# Side-chain replacements in a minibinder against L-threonylcarbamoyladenylate synthase

The starting design is a helical, 64-residue minibinder that lies across strands and loops of L-threonylcarbamoyladenylate synthase from Cyanobacteriota. All structures and binding effects described here are predicted by computation, not measured.

Target sequence: MLSTYNELINAAKSGSVVSFPTDTVPALAVDPQKTEAIYHLKQRSLDKPLILMGASPDDLWDYVEGTPDEQEIWQKIANQHWPGALTLVLPASAKVPPGMNPSGSGTLGIRVPDCAIAQKLLSVTGPLATTSANRSGEPPLREAAAIAAAFPTVCVLEPEVYQNRIGSGLPSTVVQWTGGNWQILRQGAVEL

Starting design: QLATGGLSPRQLAFAREEAELAYRAGISVRIAVEALFNFDDVDREHFDFLIRFYEEVYEELRRQ

In silico complex, binder last:
Amino acid sequence: MLSTYNELINAAKSGSVVSFPTDTVPALAVDPQKTEAIYHLKQRSLDKPLILMGASPDDLWDYVEGTPDEQEIWQKIANQHWPGALTLVLPASAKVPPGMNPSGSGTLGIRVPDCAIAQKLLSVTGPLATTSANRSGEPPLREAAAIAAAFPTVCVLEPEVYQNRIGSGLPSTVVQWTGGNWQILRQGAVEL
Amino acid sequence: QLATGGLSPRQLAFAREEAELAYRAGISVRIAVEALFNFDDVDREHFDFLIRFYEEVYEELRRQ
Repeated sequence: MLSTYNELINAAKSGSVVSFPTDTVPALAVDPQKTEAIYHLKQRSLDKPLILMGASPDDLWDYVEGTPDEQEIWQKIANQHWPGALTLVLPASAKVPPGMNPSGSGTLGIRVPDCAIAQKLLSVTGPLATTSANRSGEPPLREAAAIAAAFPTVCVLEPEVYQNRIGSGLPSTVVQWTGGNWQILRQGAVEL
Repeated sequence: QLATGGLSPRQLAFAREEAELAYRAGISVRIAVEALFNFDDVDREHFDFLIRFYEEVYEELRRQ
């Protein structure tokens, strides 16, 4: 159902699944402690991790664990590319709820989106567990009305709030920390 | 129809775009296909088909 900004904030804080635009593709998002709703909604395999989105890098660092030297490297790449279409896959800290990565991989994907409305709502809700807004096995939906029709129980941010501005439709670049270097897992628009 | 691994034309077009990006970034076929399952909504039942699909795209791009 299409929702105002305040309705969407209240739904997210109560643990309901919400949808909002990003600089890439629209997100489905939920409280990171209540991720079962997203896996059920999308019929998503528990092997597939979710991405934790935050309003700023400072909101995300407690969810990942590394040495002081590693943290300095991670902060440098984040300062160069965030807000932006870069997802960092880093070792998960004890703060990460079990539902964020039910396969037990020990890593967490994190990102700060370059989308003013997404940053604004995330600054109020705190970090949210996210995935693309699509039916199983299909490309992401890009329009709020299509998302609301596909996911009737999701609170979808009404497009008037962001003047119908949609993202590029290109996925983020995904890089994984290997303990000394970055490995590119998926190439998007951000080049390292 | 032709061997599509059960993917629609839209899914194949998406997979081809992702394979071309991965090739240009120097990402191995296996790493690129695993990323489809982890970060894009592609079902694991298509794994063997997508490995072969990516290998064909990589060979095609290498030859240009």

From the binder's first helix, R10 pairs with target E138, while A25 rests against target Q187. Binder I27, I31, A35 and F39 cover the target strand spanning I184 to R186. Just beyond the second helix, binder D41 meets the basic target residues K42 and R44. Each trial modifies the current lead, initially this design, and is judged against it.

## Trial 1: A35I

Binder A35, in the second helix, rests on target L185. With isoleucine here, predicted binding is reduced. The variant has no reliable placement, perhaps because a branched side chain crowds this close contact.

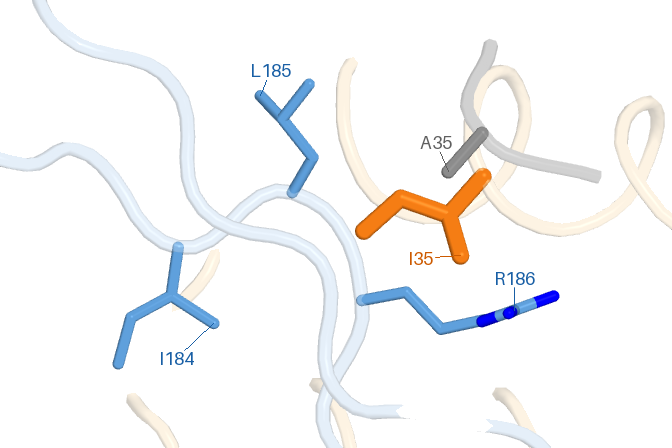
A35I overlaid on the lead's pose near target I184, L185 and R186, with the old side chain gray, the new one orange and target residues blue. In every panel, a dashed line is a polar contact in that particular model; some don't hold up in repeat predictions, and the text doesn't count them.

## Trial 2: I27M

Methionine replaces binder I27, a loop residue lying against target I184 and R186. The modelled interface deteriorates sharply, leaving the new contacts uncertain. A flexible chain may fit this surface less well than compact, branched isoleucine.

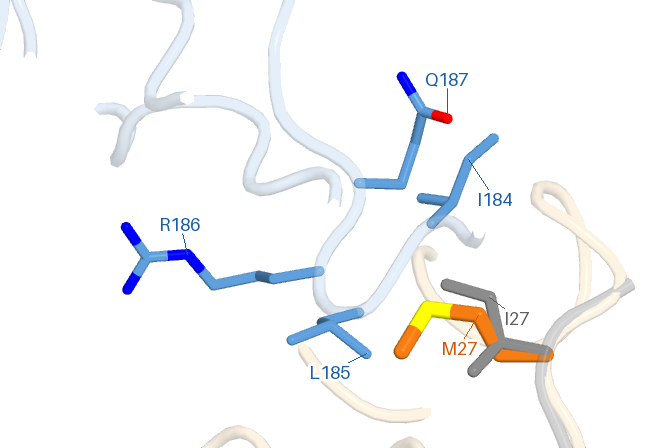
I27M overlaid on the lead's pose beside target I184 and R186.

## Trial 3: E18W

Binder E18, in the first helix, grazes target P171 and R186. Replacing it with tryptophan greatly reduces predicted binding. No dependable pose emerges; the ring may be too bulky, or the lost charge may matter near target R186.

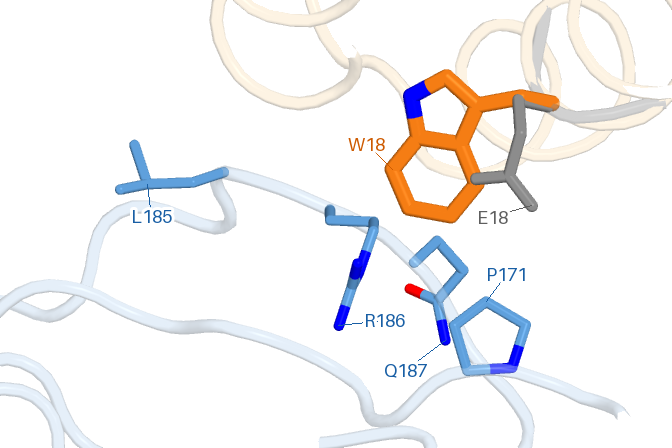
E18W superimposed on the lead's pose near target P171 and R186.

## Trial 4: R10L and I27W

Binder R10 forms a salt bridge with target E138, and binder I27 contacts target I184 and R186. With leucine and tryptophan in their places, the modelled interface deteriorates severely. The binder's position becomes uncertain, and either the lost charge pair or crowding at the strand could be responsible.

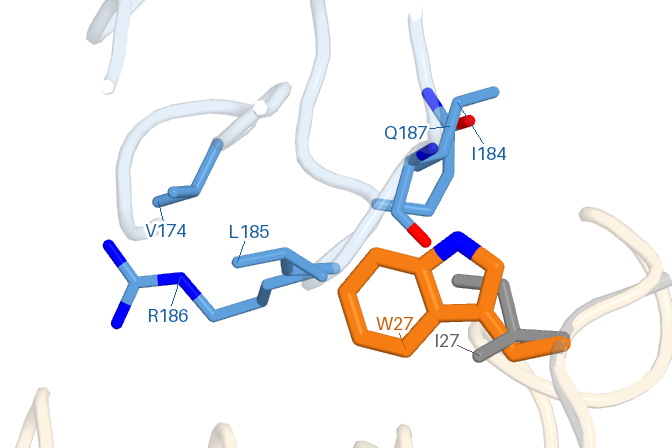
I27W superimposed on the lead's pose beside target I184 to Q187.

## Trial 5: D43Y

Tyrosine replaces binder D43, a loop residue at the fringe of target K48 and S136. Predicted binding falls steeply, and no trustworthy contacts can be assigned. Aspartate may support the loop's shape or complement the nearby lysine.

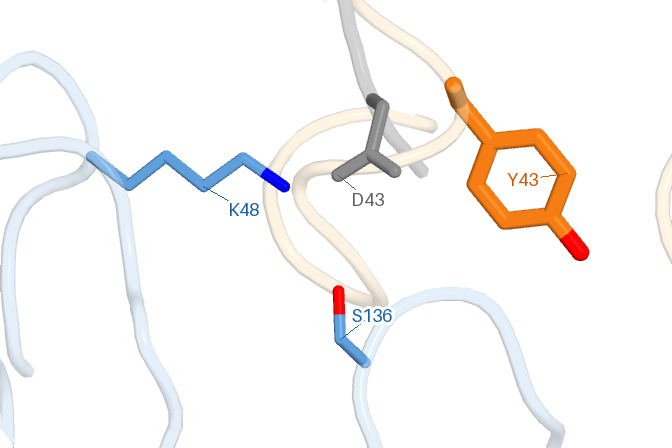
D43Y placed on the lead's pose near target K48 and S136.

## Trial 6: E18M

Binder E18, lightly touching target P171 and R186, now becomes methionine. Predicted binding is reduced, and the pose is unresolved. Both methionine and tryptophan remove the charge, suggesting that it contributes, with tryptophan's bulk perhaps adding a further cost.

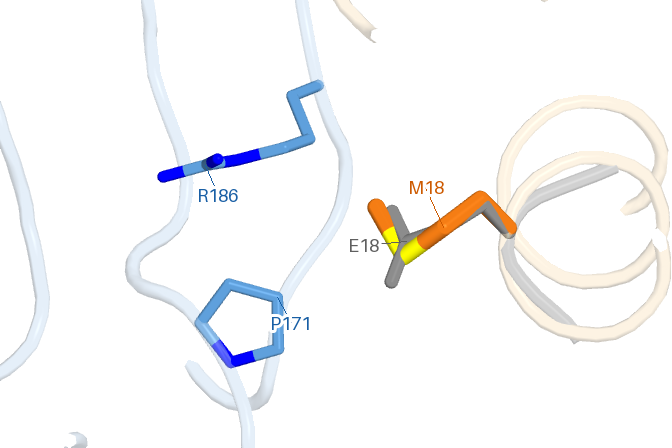
E18M placed on the lead's pose near target P171 and R186.

## Trial 7: D41A

In its loop, binder D41 makes salt bridges with target K42 and R44 and a hydrogen bond to target N134. On replacement with alanine, the modelled interface deteriorates. No firm pose is available, but a likely cause is that a methyl group can make none of these bonds.

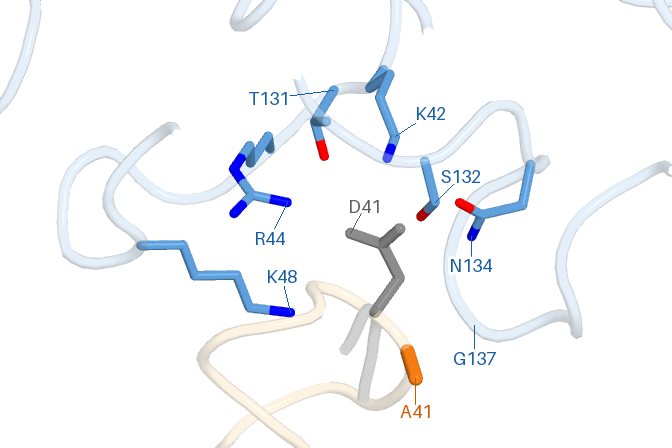
D41A overlaid on the lead's pose among target K42, R44 and N134.

## Trial 8: F37S

Serine replaces binder F37, which only brushes target K48 from the second helix. Predicted binding is greatly reduced, with no convincing placement. So slight a contact does not explain the loss; the binder may need a hydrophobic residue here to hold its shape.

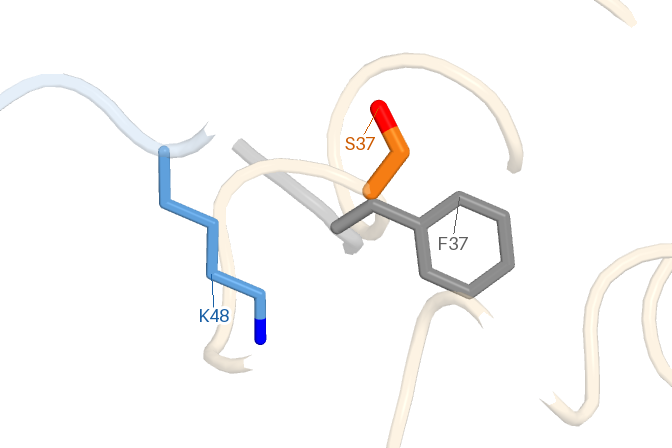
F37S overlaid on the lead's pose beside target K48.

## Trial 9: F39Y and D40S

At the end of the second helix, binder F39 nestles against target I51, V174 and L185, with a backbone hydrogen bond to target R186. Binder D40 forms a salt bridge with that same arginine. With tyrosine and serine substituted, the modelled interface improves, and this variant becomes the current lead.

Binder Y39 contacts target P49, I51 and V174, while binder S40 skims target N134, G137 and R186. Tyrosine may seat the ring better, or serine may ease the adjoining loop into place, but their contributions cannot be separated.

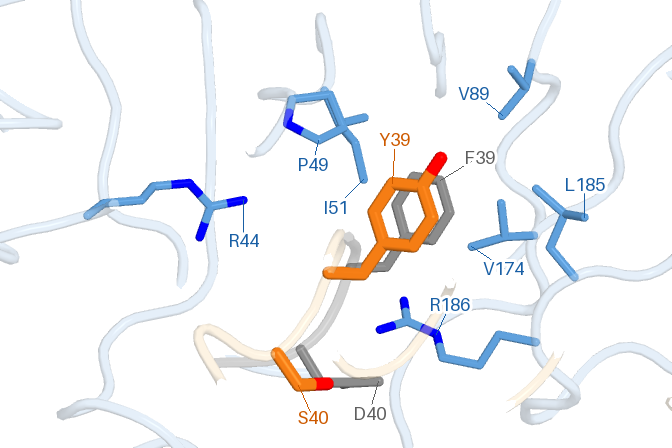
F39Y and D40S with target P49, I51, V174 and R186.

## Trial 10: L21R

Binder L21, in the first helix, scarcely reaches target L170 and Q187. Predicted binding is improved by arginine, which is carried forward. Binder R21 lies against target L170, although binder F14 loses its contact with target E138. The longer side chain probably reaches the surface while keeping its charge in water.

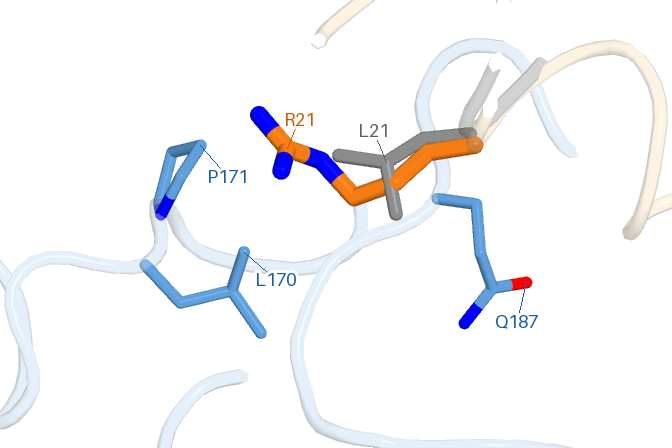
L21R near target L170, P171 and Q187.

## Trial 11: Y39K and D41Q

Lysine replaces binder Y39, which sits against target P49, I51 and V174, and glutamine replaces binder D41, the partner of target K42 and R44. The modelled interface deteriorates drastically, and its geometry is uncertain. Losing the ring, losing the acid or adding positive charge near basic residues could each contribute.

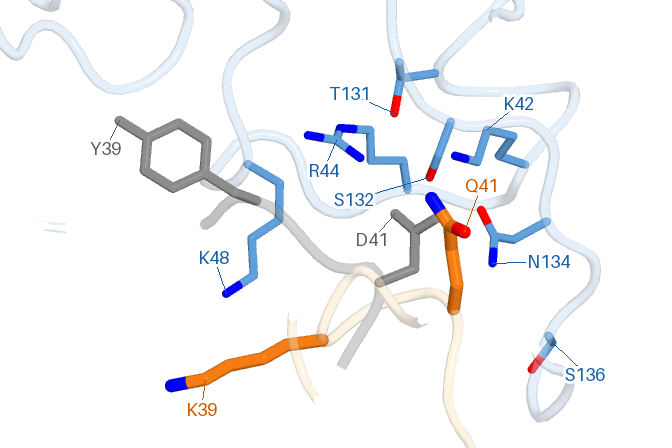
D41Q and Y39K with target K42, R44, K48 and N134.

## Trial 12: A35L and F37H

In the current lead, binder A35 touches target L185, and binder F37 leans on target D47 and K48. Introducing leucine and histidine strongly reduces predicted binding. The new contacts are unknown, though crowding at position 35 and polarity at position 37 would both fit the earlier single replacements.

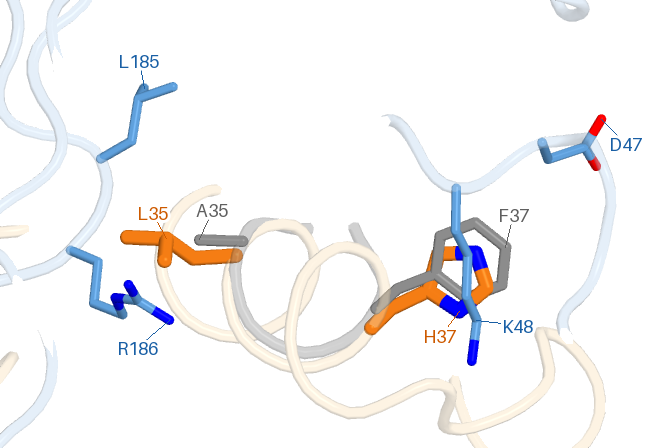
A35L and F37H superimposed on the lead's pose near target D47, K48 and L185.

## Trial 13: R10I and D43Y

Binder R10 now rests on target P139, while binder D43 remains marginally in contact with target K48 and S136. When they become isoleucine and tyrosine, predicted binding drops sharply and the placement is unreliable. D43Y was damaging alone, so it may account for the result without R10I.

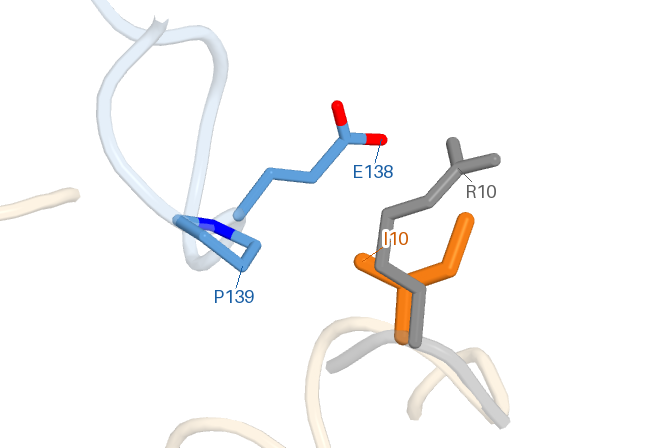
R10I superimposed on the lead's pose beside target E138 and P139.

## Trial 14: F37I

Isoleucine replaces binder F37 where it meets target D47 and K48. The modelled interface improves, and the replacement joins the current lead.

Binder I37 makes a backbone hydrogen bond to target K48. Binder R10 regains its salt bridge to target E138, and binder F14 its contact with that residue. The backbone hydrogen bond with target G137 passes from binder D41 to S40. A smaller but still hydrophobic side chain may let the binder settle while preserving support that serine cannot give.

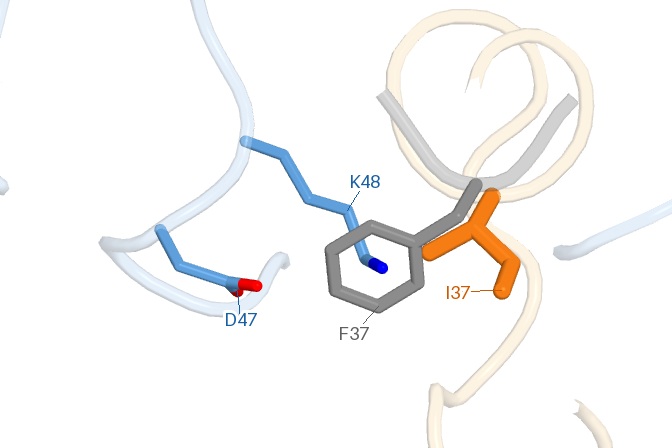
F37I beside target D47 and K48.

## Trial 15: F14I and D41E

Binder F14, in the first helix, covers target G137 to P139, and binder D41 engages target K42, R44 and S136. With isoleucine and glutamate, predicted binding is much reduced.

Binder I14 only grazes target P139, while binder E41 lies along target G137 to P139 without either salt bridge. Binder R10 and Q11 also lose their bonds to this target loop, although binder A35, Y39 and S40 gain contacts elsewhere. Glutamate may be too long for the basic site, but the missing ring could matter as much.

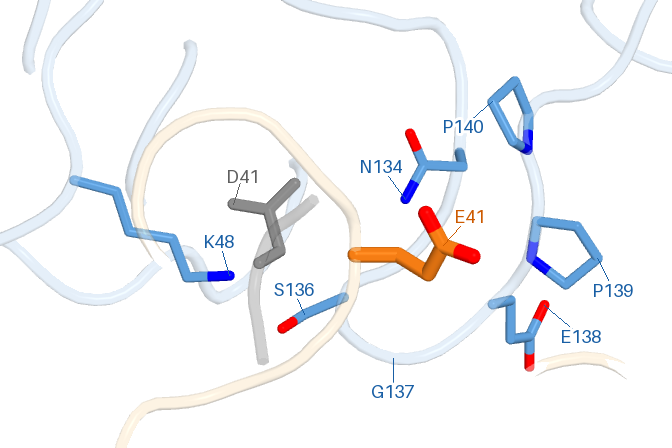
D41E near target G137, E138 and P139.

## Trial 16: D41L

Binder D41, paired with target K42 and R44, becomes leucine. The modelled interface deteriorates markedly, leaving no credible pose. Like alanine, leucine lacks the charge, and it probably adds the cost of pushing nonpolar bulk into a polar site.

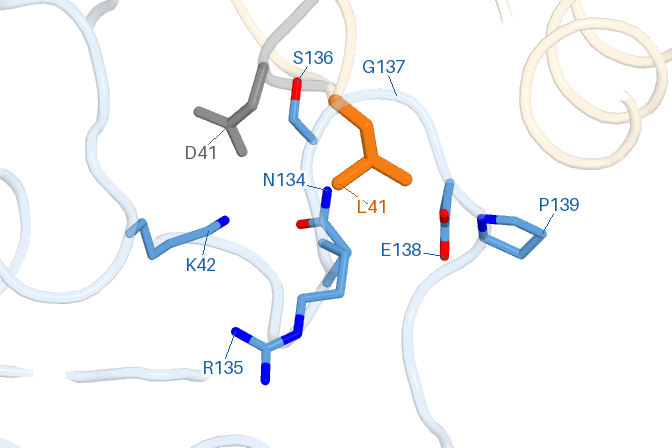
D41L placed on the lead's pose near target K42, N134 and S136.

## The resulting design

The best design comes from trial 14 and carries L21R, F37I, F39Y and D40S. Its predicted binding is greatly improved over the start, and its interface is modelled with confidence.

Final design: QLATGGLSPRQLAFAREEAERAYRAGISVRIAVEALINYSDVDREHFDFLIRFYEEVYEELRRQ

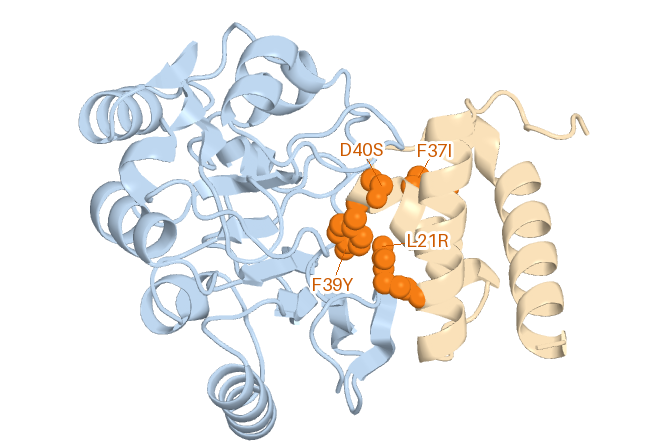
The whole final complex, with the target pale blue, the binder pale orange and side chains that differ from the start as orange spheres.

## What the target wants from a binder

The predictions favor aspartate at binder position 41, facing target K42 and R44, and an aromatic ring at 39 against target P49, I51 and V174, best as tyrosine together with serine at 40. Along the target strand around L185, they favor isoleucine at binder position 27 and a small alanine at 35. Isoleucine suits binder position 37, and arginine suits 21, where it finally rests on target Q187. Binder R10, Q11 and F14 hold the target loop from S136 to P139, although no trial isolates their contributions.

The predictions disfavor removing the binder's short acid at 41, enlarging 35, lengthening 27 or making 37 polar. They also argue against large uncharged replacements for binder E18 and D43, even though these acids make little direct contact with the target.